# Fitting a minibinder to a Streptomyces PH domain-containing protein

This site asks a binder to handle two kinds of chemistry side by side. Its helices carry acidic side chains, while the neighboring loops mix hydrophobic groups, an arginine and exposed backbone. The target is a PH domain-containing protein from Streptomyces, possibly just one domain of it, and the binder meets it mainly through β-strands. Every structure and binding effect described here is a computed prediction, and none is a measurement.

Target sequence: MTSDTPPDPQDETFRTWLRTLSEELDTDPESASASQDALAFLWSAFVDNGAMPPSYFVPLLSAHRQAHAQQAVTAMLKEVHAETGWRPDVPVRHSPPSEREPEGKVHIGPEPVQGINPADIHTEAAEGLQCLLADRDRLIWPLCPDHHVGLHATRTASGAVWTCPAGDHTVRSIISNRGRE

Starting binder: MRHRIRIFPPHEDGNRVYRWFYDENGDLFLVVIIRRGDLLIIKVYKVDGNRIVEEKIYYVYLR

Co-folded model of the target and the binder:
Amino acid sequence: MTSDTPPDPQDETFRTWLRTLSEELDTDPESASASQDALAFLWSAFVDNGAMPPSYFVPLLSAHRQAHAQQAVTAMLKEVHAETGWRPDVPVRHSPPSEREPEGKVHIGPEPVQGINPADIHTEAAEGLQCLLADRDRLIWPLCPDHHVGLHATRTASGAVWTCPAGDHTVRSIISNRGRE
Amino acid sequence: MRHRIRIFPPHEDGNRVYRWFYDENGDLFLVVIIRRGDLLIIKVYKVDGNRIVEEKIYYVYLR
Repeated sequence: MTSDTPPDPQDETFRTWLRTLSEELDTDPESASASQDALAFLWSAFVDNGAMPPSYFVPLLSAHRQAHAQQAVTAMLKEVHAETGWRPDVPVRHSPPSEREPEGKVHIGPEPVQGINPADIHTEAAEGLQCLLADRDRLIWPLCPDHHVGLHATRTASGAVWTCPAGDHTVRSIISNRGRE
Repeated sequence: MRHRIRIFPPHEDGNRVYRWFYDENGDLFLVVIIRRGDLLIIKVYKVDGNRIVEEKIYYVYLR
């Protein structure tokens, strides 16, 4: 079965499946499906695998979170190196499902990655990286070039961005939207 | 002007609140307040450039 079927967010079987997932998981895929990028992931998983049980879906969700978190970490570490000269190791860690964590766990330092929408995952990854650099390496990154305070990872309508609390302004995107990816 | 403390707006993100300020001596600080149920973890970082040069952690139990 190829995935040449366009997304149908109102497909009854798909909606029932999402509801089942939302009832069984801590994450709410039914609500997340309102986002276009999350819908694309969920719909692709549904087309490829059907209305799979939550236990079969969880590894796909974990892989999705790991991939997007790693994308953000890789991009940010290039910027850390360019701006500070340092090449810290920032691993994206994961563990299998358990009764306490039926979705398994994906995390960076102390912060979990629990989003489904890639922009949410990128924002979570940025906060985790920032916390890890501060806690482990005593490094504040990134800094506002104008105000010299630390920036904060923020989810906006346009995506995952770094914002400056001193000037209440967006400084840059967490992930470059360059076409080379 | 050393007598005026400059406090920047907080940033709230999930269970964390971040607040930057300069004290009356012009030293830069970051306060991170982390809520875990009935426990608040308050980290106070003194910052010089891009480096944390001092850290104090406080635990406050809410009842």

Each variant is built on the best design so far, the incumbent, and compared with it. Binder residues run from 1 to 63, and every residue numbered above 100 belongs to the target.

## 1. I52M

Is the predicted effect of I52M on affinity positive, negative or null?

Result: Strongly negative. Binder Ile52, on the sixth strand, rests against target Ala134, Arg138 and Ile140, and forms a backbone-to-backbone hydrogen bond with Arg138. With methionine, no reliable bound arrangement emerges. Isoleucine is β-branched and favors strands, so its shape may hold this segment in place better than a flexible chain can.

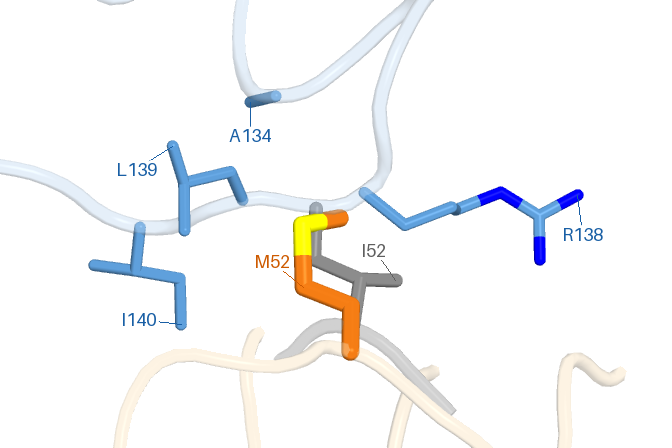
I52M is shown with the old side chain in gray, the new in orange, and target Ala134, Arg138, Leu139 and Ile140 in blue. Throughout, dashed lines are the polar contacts of just the one model drawn; a bond that most other predictions lack is treated as absent in the text.

## 2. L28M+G49R

Is L28M+G49R likely to hurt the interaction with the target?

Result: Yes, it probably does. On the fourth strand, Leu28 only grazes target His148 and Val149, whereas methionine packs against both. Loop position 49 just brushes Leu143 as either glycine or arginine, and binder Tyr22 gains a hydrogen bond to the His147 backbone. These added contacts do not explain the decline, and neither substitution can be singled out.

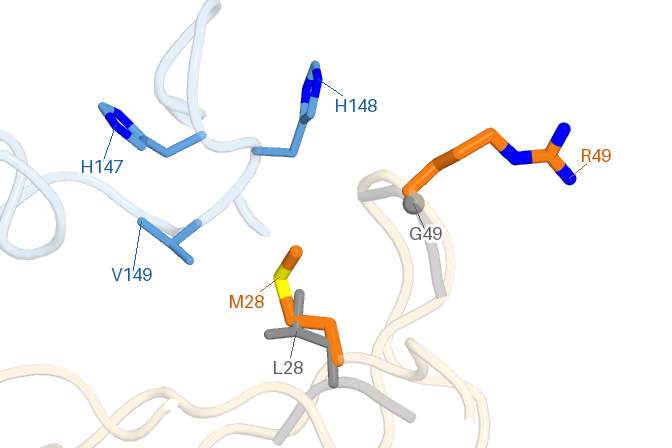
L28M+G49R is shown with target His147, His148 and Val149.

## 3. L28E

How would L28E change the interaction with the target?

Result: It is predicted to weaken it greatly. Leucine's light contact with target His148 and Val149 gives way to a complex that cannot be modelled with confidence. A carboxylate is costly to shield from water, which may make it a poor neighbor for the nonpolar Val149.

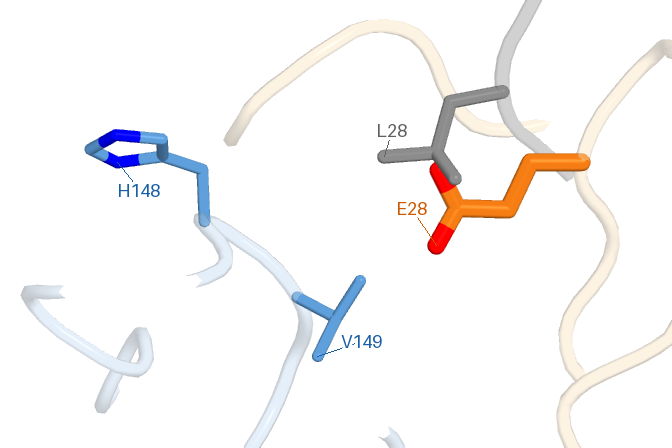
L28E is shown beside target His148 and Val149.

## 4. Y45R

Is the computed effect of Y45R on affinity positive, negative or null?

Result: Positive. Tyr45, on the fifth strand, hydrogen-bonds to Asp135 in a target helix. Arginine makes this a salt bridge, although it also comes near the positively charged Arg138. Binder Tyr18 gains packing against Glu127. The charge pair plausibly helps, but the benefit may also come from how the surrounding interface settles. Y45R is carried forward.

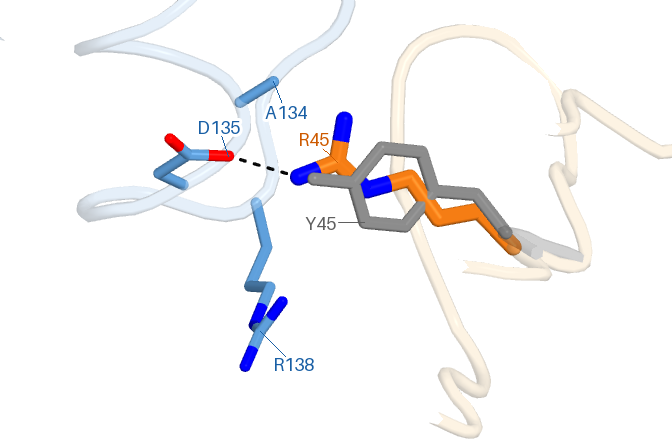
Y45R is shown with target Ala134, Asp135 and Arg138.

## 5. R16E

Would you expect R16E to harm the interaction?

Result: Yes, it likely does. Arg16, on the third strand, lies against target Cys131 in the incumbent and forms a salt bridge with Glu111 in the starting design. Glutamate instead puts a negative charge near Glu111, and binder Tyr18 loses both its hydrogen bond and its packing with Glu127. Repulsion probably unsettles this acidic region.

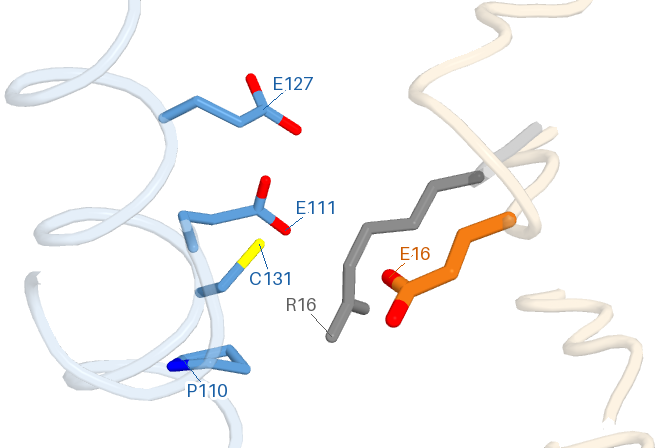
R16E is shown among target Pro110, Glu111, Glu127 and Cys131.

## 6. R16K+V47W

How would R16K+V47W alter binding?

Result: It would be expected to weaken it sharply. In the incumbent, Arg16 contacts target Cys131, and Val47 on the fifth strand packs against Ile140. The variant yields no dependable placement on the target. Lysine keeps the charge but lacks arginine's flat guanidinium group, while tryptophan may crowd a space that suits valine. Either or both could be responsible.

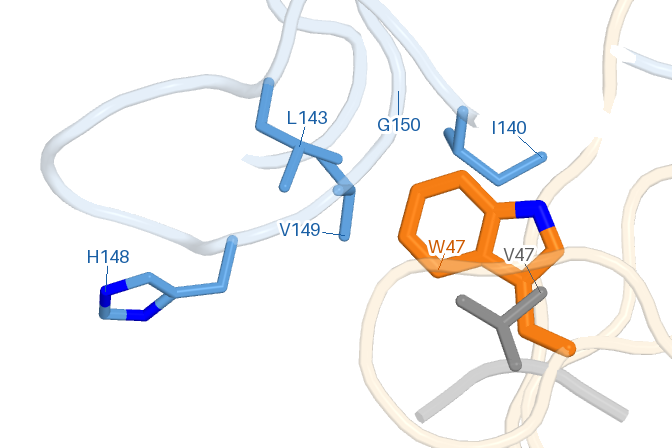
V47W is shown with target Ile140, Leu143, His148, Val149 and Gly150.

## 7. K43R

Is the modelled effect of K43R on affinity positive, negative or null?

Result: Essentially null. Lysine and arginine at this fifth-strand position both form a salt bridge with target Asp135. Binder Arg16 gains its own bridge to Asp135, and Tyr18 trades packing on Glu127 for packing on Cys131. Either cation seems adequate, and the incumbent keeps Lys43.

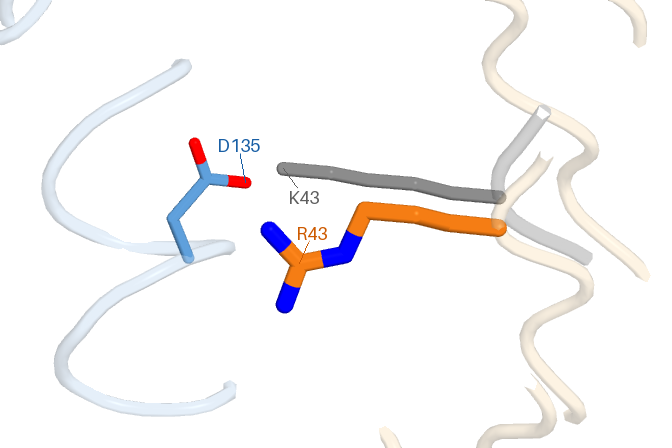
K43R is shown next to target Asp135.

## 8. Y22W+I52V

Is Y22W+I52V likely to impair the interaction?

Result: Yes, it is predicted to. On the third strand, position 22 exchanges a glancing contact with target His147 for one with Val149. Val52 keeps the backbone pairing with Arg138 and packs against Arg138 and Ile140, but no longer reaches Ala134. Binder Phe8 gains contact with Pro165. The shorter valine may underfill its site, though its effect cannot be separated from that of Y22W.

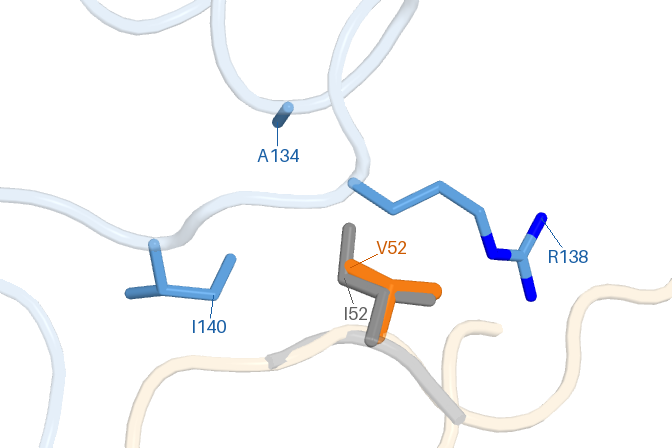
I52V is shown against target Ala134, Arg138 and Ile140.

## 9. L30Q

How would L30Q change the interaction?

Result: It likely wouldn't change it appreciably. Position 30, on the fourth strand, makes only marginal contact with target Ile140 as either leucine or glutamine. Binder Tyr18 loses its packing against His152 at no evident cost. A hydrophobic side chain appears unnecessary at position 30, but the incumbent stands.

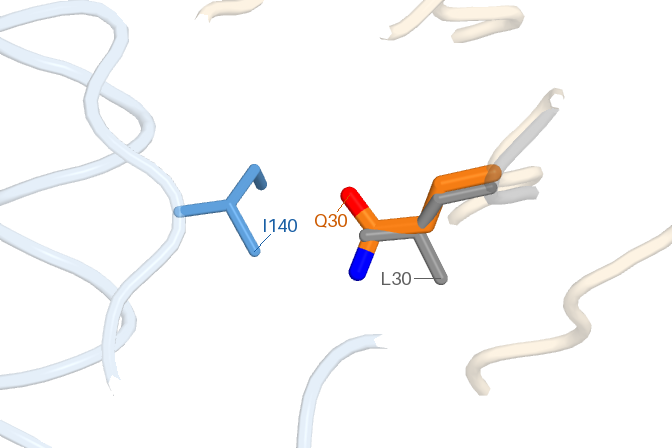
L30Q is shown near target Ile140.

## 10. W20S

Is the predicted effect of W20S on affinity positive, negative or null?

Result: Negative, by a wide margin. Trp20 extends from the third strand to cover target Ile140, Val149 and Gly150. With serine, the model finds no convincing binding mode. Serine is probably too short to reach this loop surface, either to pack against it or to form a hydrogen bond.

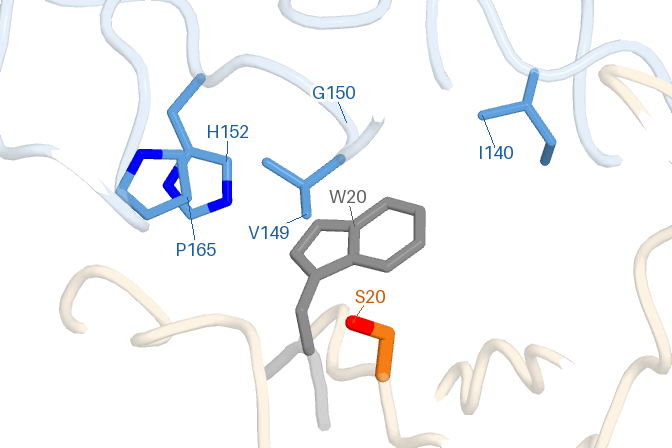
W20S is shown with target Ile140, Val149, Gly150, His152 and Pro165.

## 11. W20Q+L30S

Should W20Q+L30S be expected to hurt the interaction?

Result: No, it is predicted to help. Gln20 gives up tryptophan's contacts with target Ile140 and Val149, but still packs against Gly150 and adds a hydrogen bond to its backbone. Ser30 loses leucine's faint touch on Ile140 and makes no lasting target contact. Binder Phe8 gains packing on Pro165, and His11 regains a hydrogen bond to the Ala153 backbone.

Glutamine reaches farther than serine and carries an amide suited to exposed backbone, so position 20 may need reach more than aromatic bulk. The credit belongs to the pair, however, and both substitutions enter the incumbent.

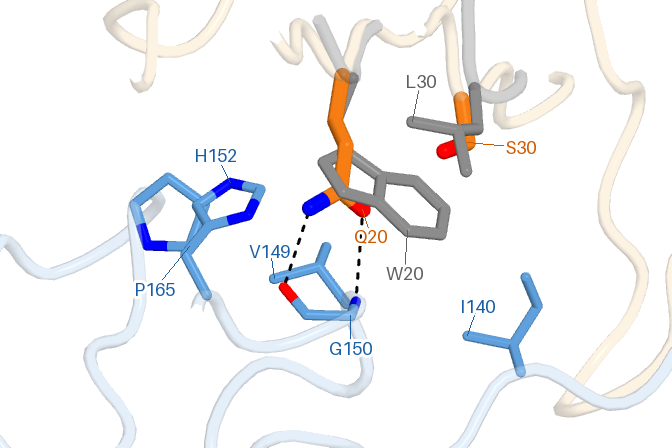
W20Q+L30S is shown with target Ile140, Val149, Gly150, His152 and Pro165.

## 12. G14R

What would G14R do to the interaction?

Result: It would weaken it severely, according to the prediction. Gly14 sits in a binder loop with no persistent target contact. Arginine forms a salt bridge with target Glu124, but packing is lost between Phe8 and Pro165, Asp13 and Glu127, and Gln20 and Gly150. Glycine may permit a backbone shape that positions the neighboring strands, and the new charge pair does not make up for those losses.

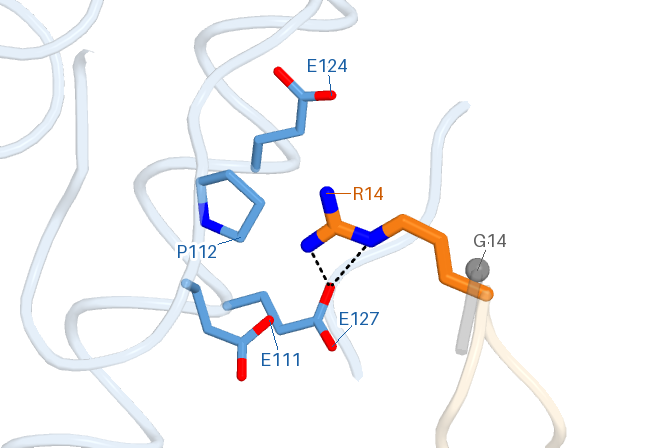
G14R is shown with target Glu111, Pro112, Glu124 and Glu127.

## 13. L28F

Is the computed effect of L28F on affinity positive, negative or null?

Result: Negative. Leu28 packs against target Val149 in the current incumbent. Phenylalanine does the same, and binder Pro9 gains contact with Pro165, so the contacts leave the decline unexplained. The rigid ring may simply fit less well than leucine.

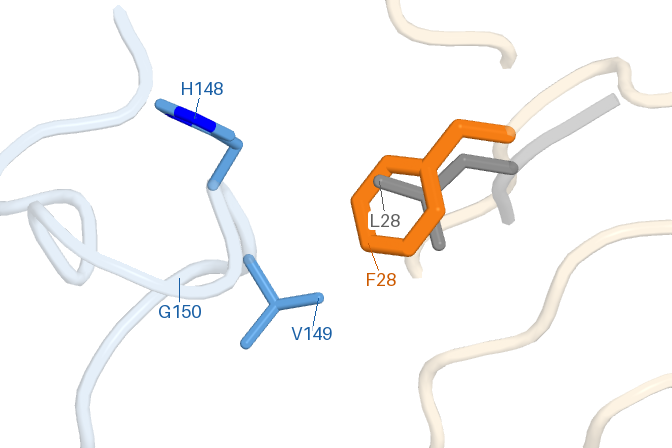
L28F is shown beside target His148, Val149 and Gly150.

## 14. D13F

Is D13F likely to damage the interaction?

Result: No, it should actually help. Asp13, on the second strand, presses against target Glu127, bringing two negative charges together. Phenylalanine removes that pairing and packs against Glu111, Thr123, Glu124 and Glu127. Glutamates have nonpolar stems on which a ring can rest, so reduced repulsion and broader packing may both contribute. D13F joins the incumbent.

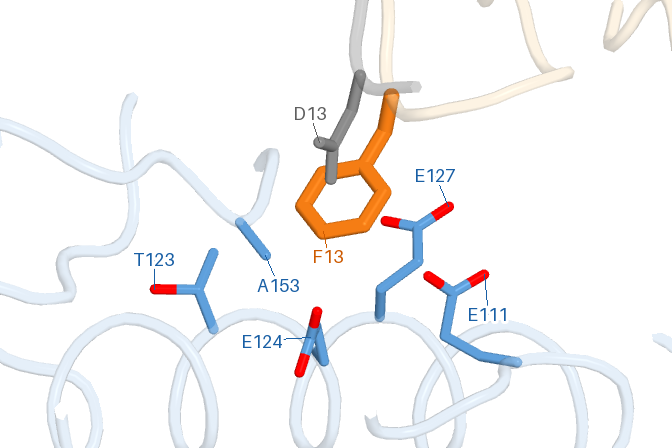
D13F is shown among target Glu111, Thr123, Glu124, Glu127 and Ala153.

## 15. R45W

How would R45W change the interaction?

Result: It would probably leave it about the same. Arg45 forms a salt bridge with target Asp135, whereas tryptophan packs against Ala134. Nonpolar contact apparently compensates for the lost charge pair, so this salt bridge is not essential. The incumbent keeps arginine.

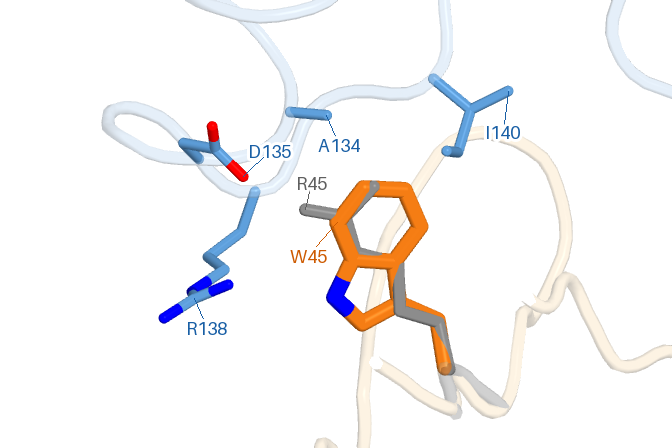
R45W is shown with target Ala134, Asp135, Arg138 and Ile140.

## The best design

The best design carries D13F+W20Q+L30S+Y45R. It is predicted to bind far better than the starting design, and its interface is modelled with confidence.

Final binder: MRHRIRIFPPHEFGNRVYRQFYDENGDLFSVVIIRRGDLLIIKVRKVDGNRIVEEKIYYVYLR

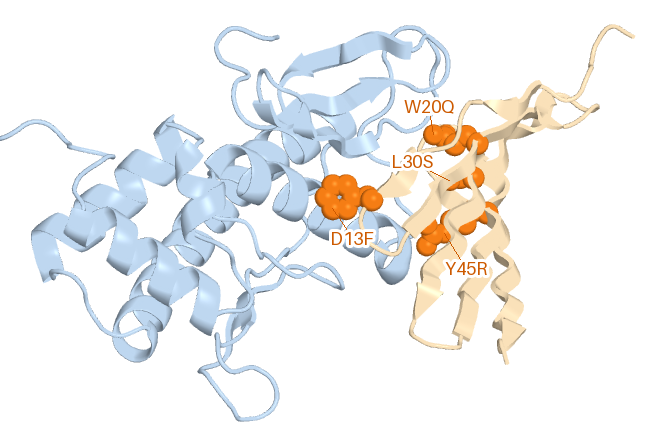
The whole final complex is shown with the target in pale blue, the binder in pale orange and the side chains that differ from the start as orange spheres.

## What this target wants from a binder

Around target Glu111 and Glu127, the predictions favor phenylalanine at binder position 13 for packing and arginine at 16 for salt bridges, with Tyr18 hydrogen-bonding to Glu127. At Asp135, lysine or arginine serves at 43, while 45 accepts either arginine for charge pairing or tryptophan for packing on nearby Ala134.

Along the target's loops, the preferred design places Ile52 and Val47 against Ile140, Leu28 against Val149, and Phe8 against Val149, Pro165 and Ala166. Gln20, favored together with Ser30, hydrogen-bonds to Gly150 and His152. Binder His11, Asn50 and Ile52 hydrogen-bond to the target backbone at Ala153, Ile140 and Arg138, respectively.

The predictions argue against acidic side chains at 13, 16 and 28, phenylalanine at 28, methionine at 52, serine alone in place of Trp20, and arginine in place of Gly14. They favor side chains that fit their site while preserving the surrounding contacts.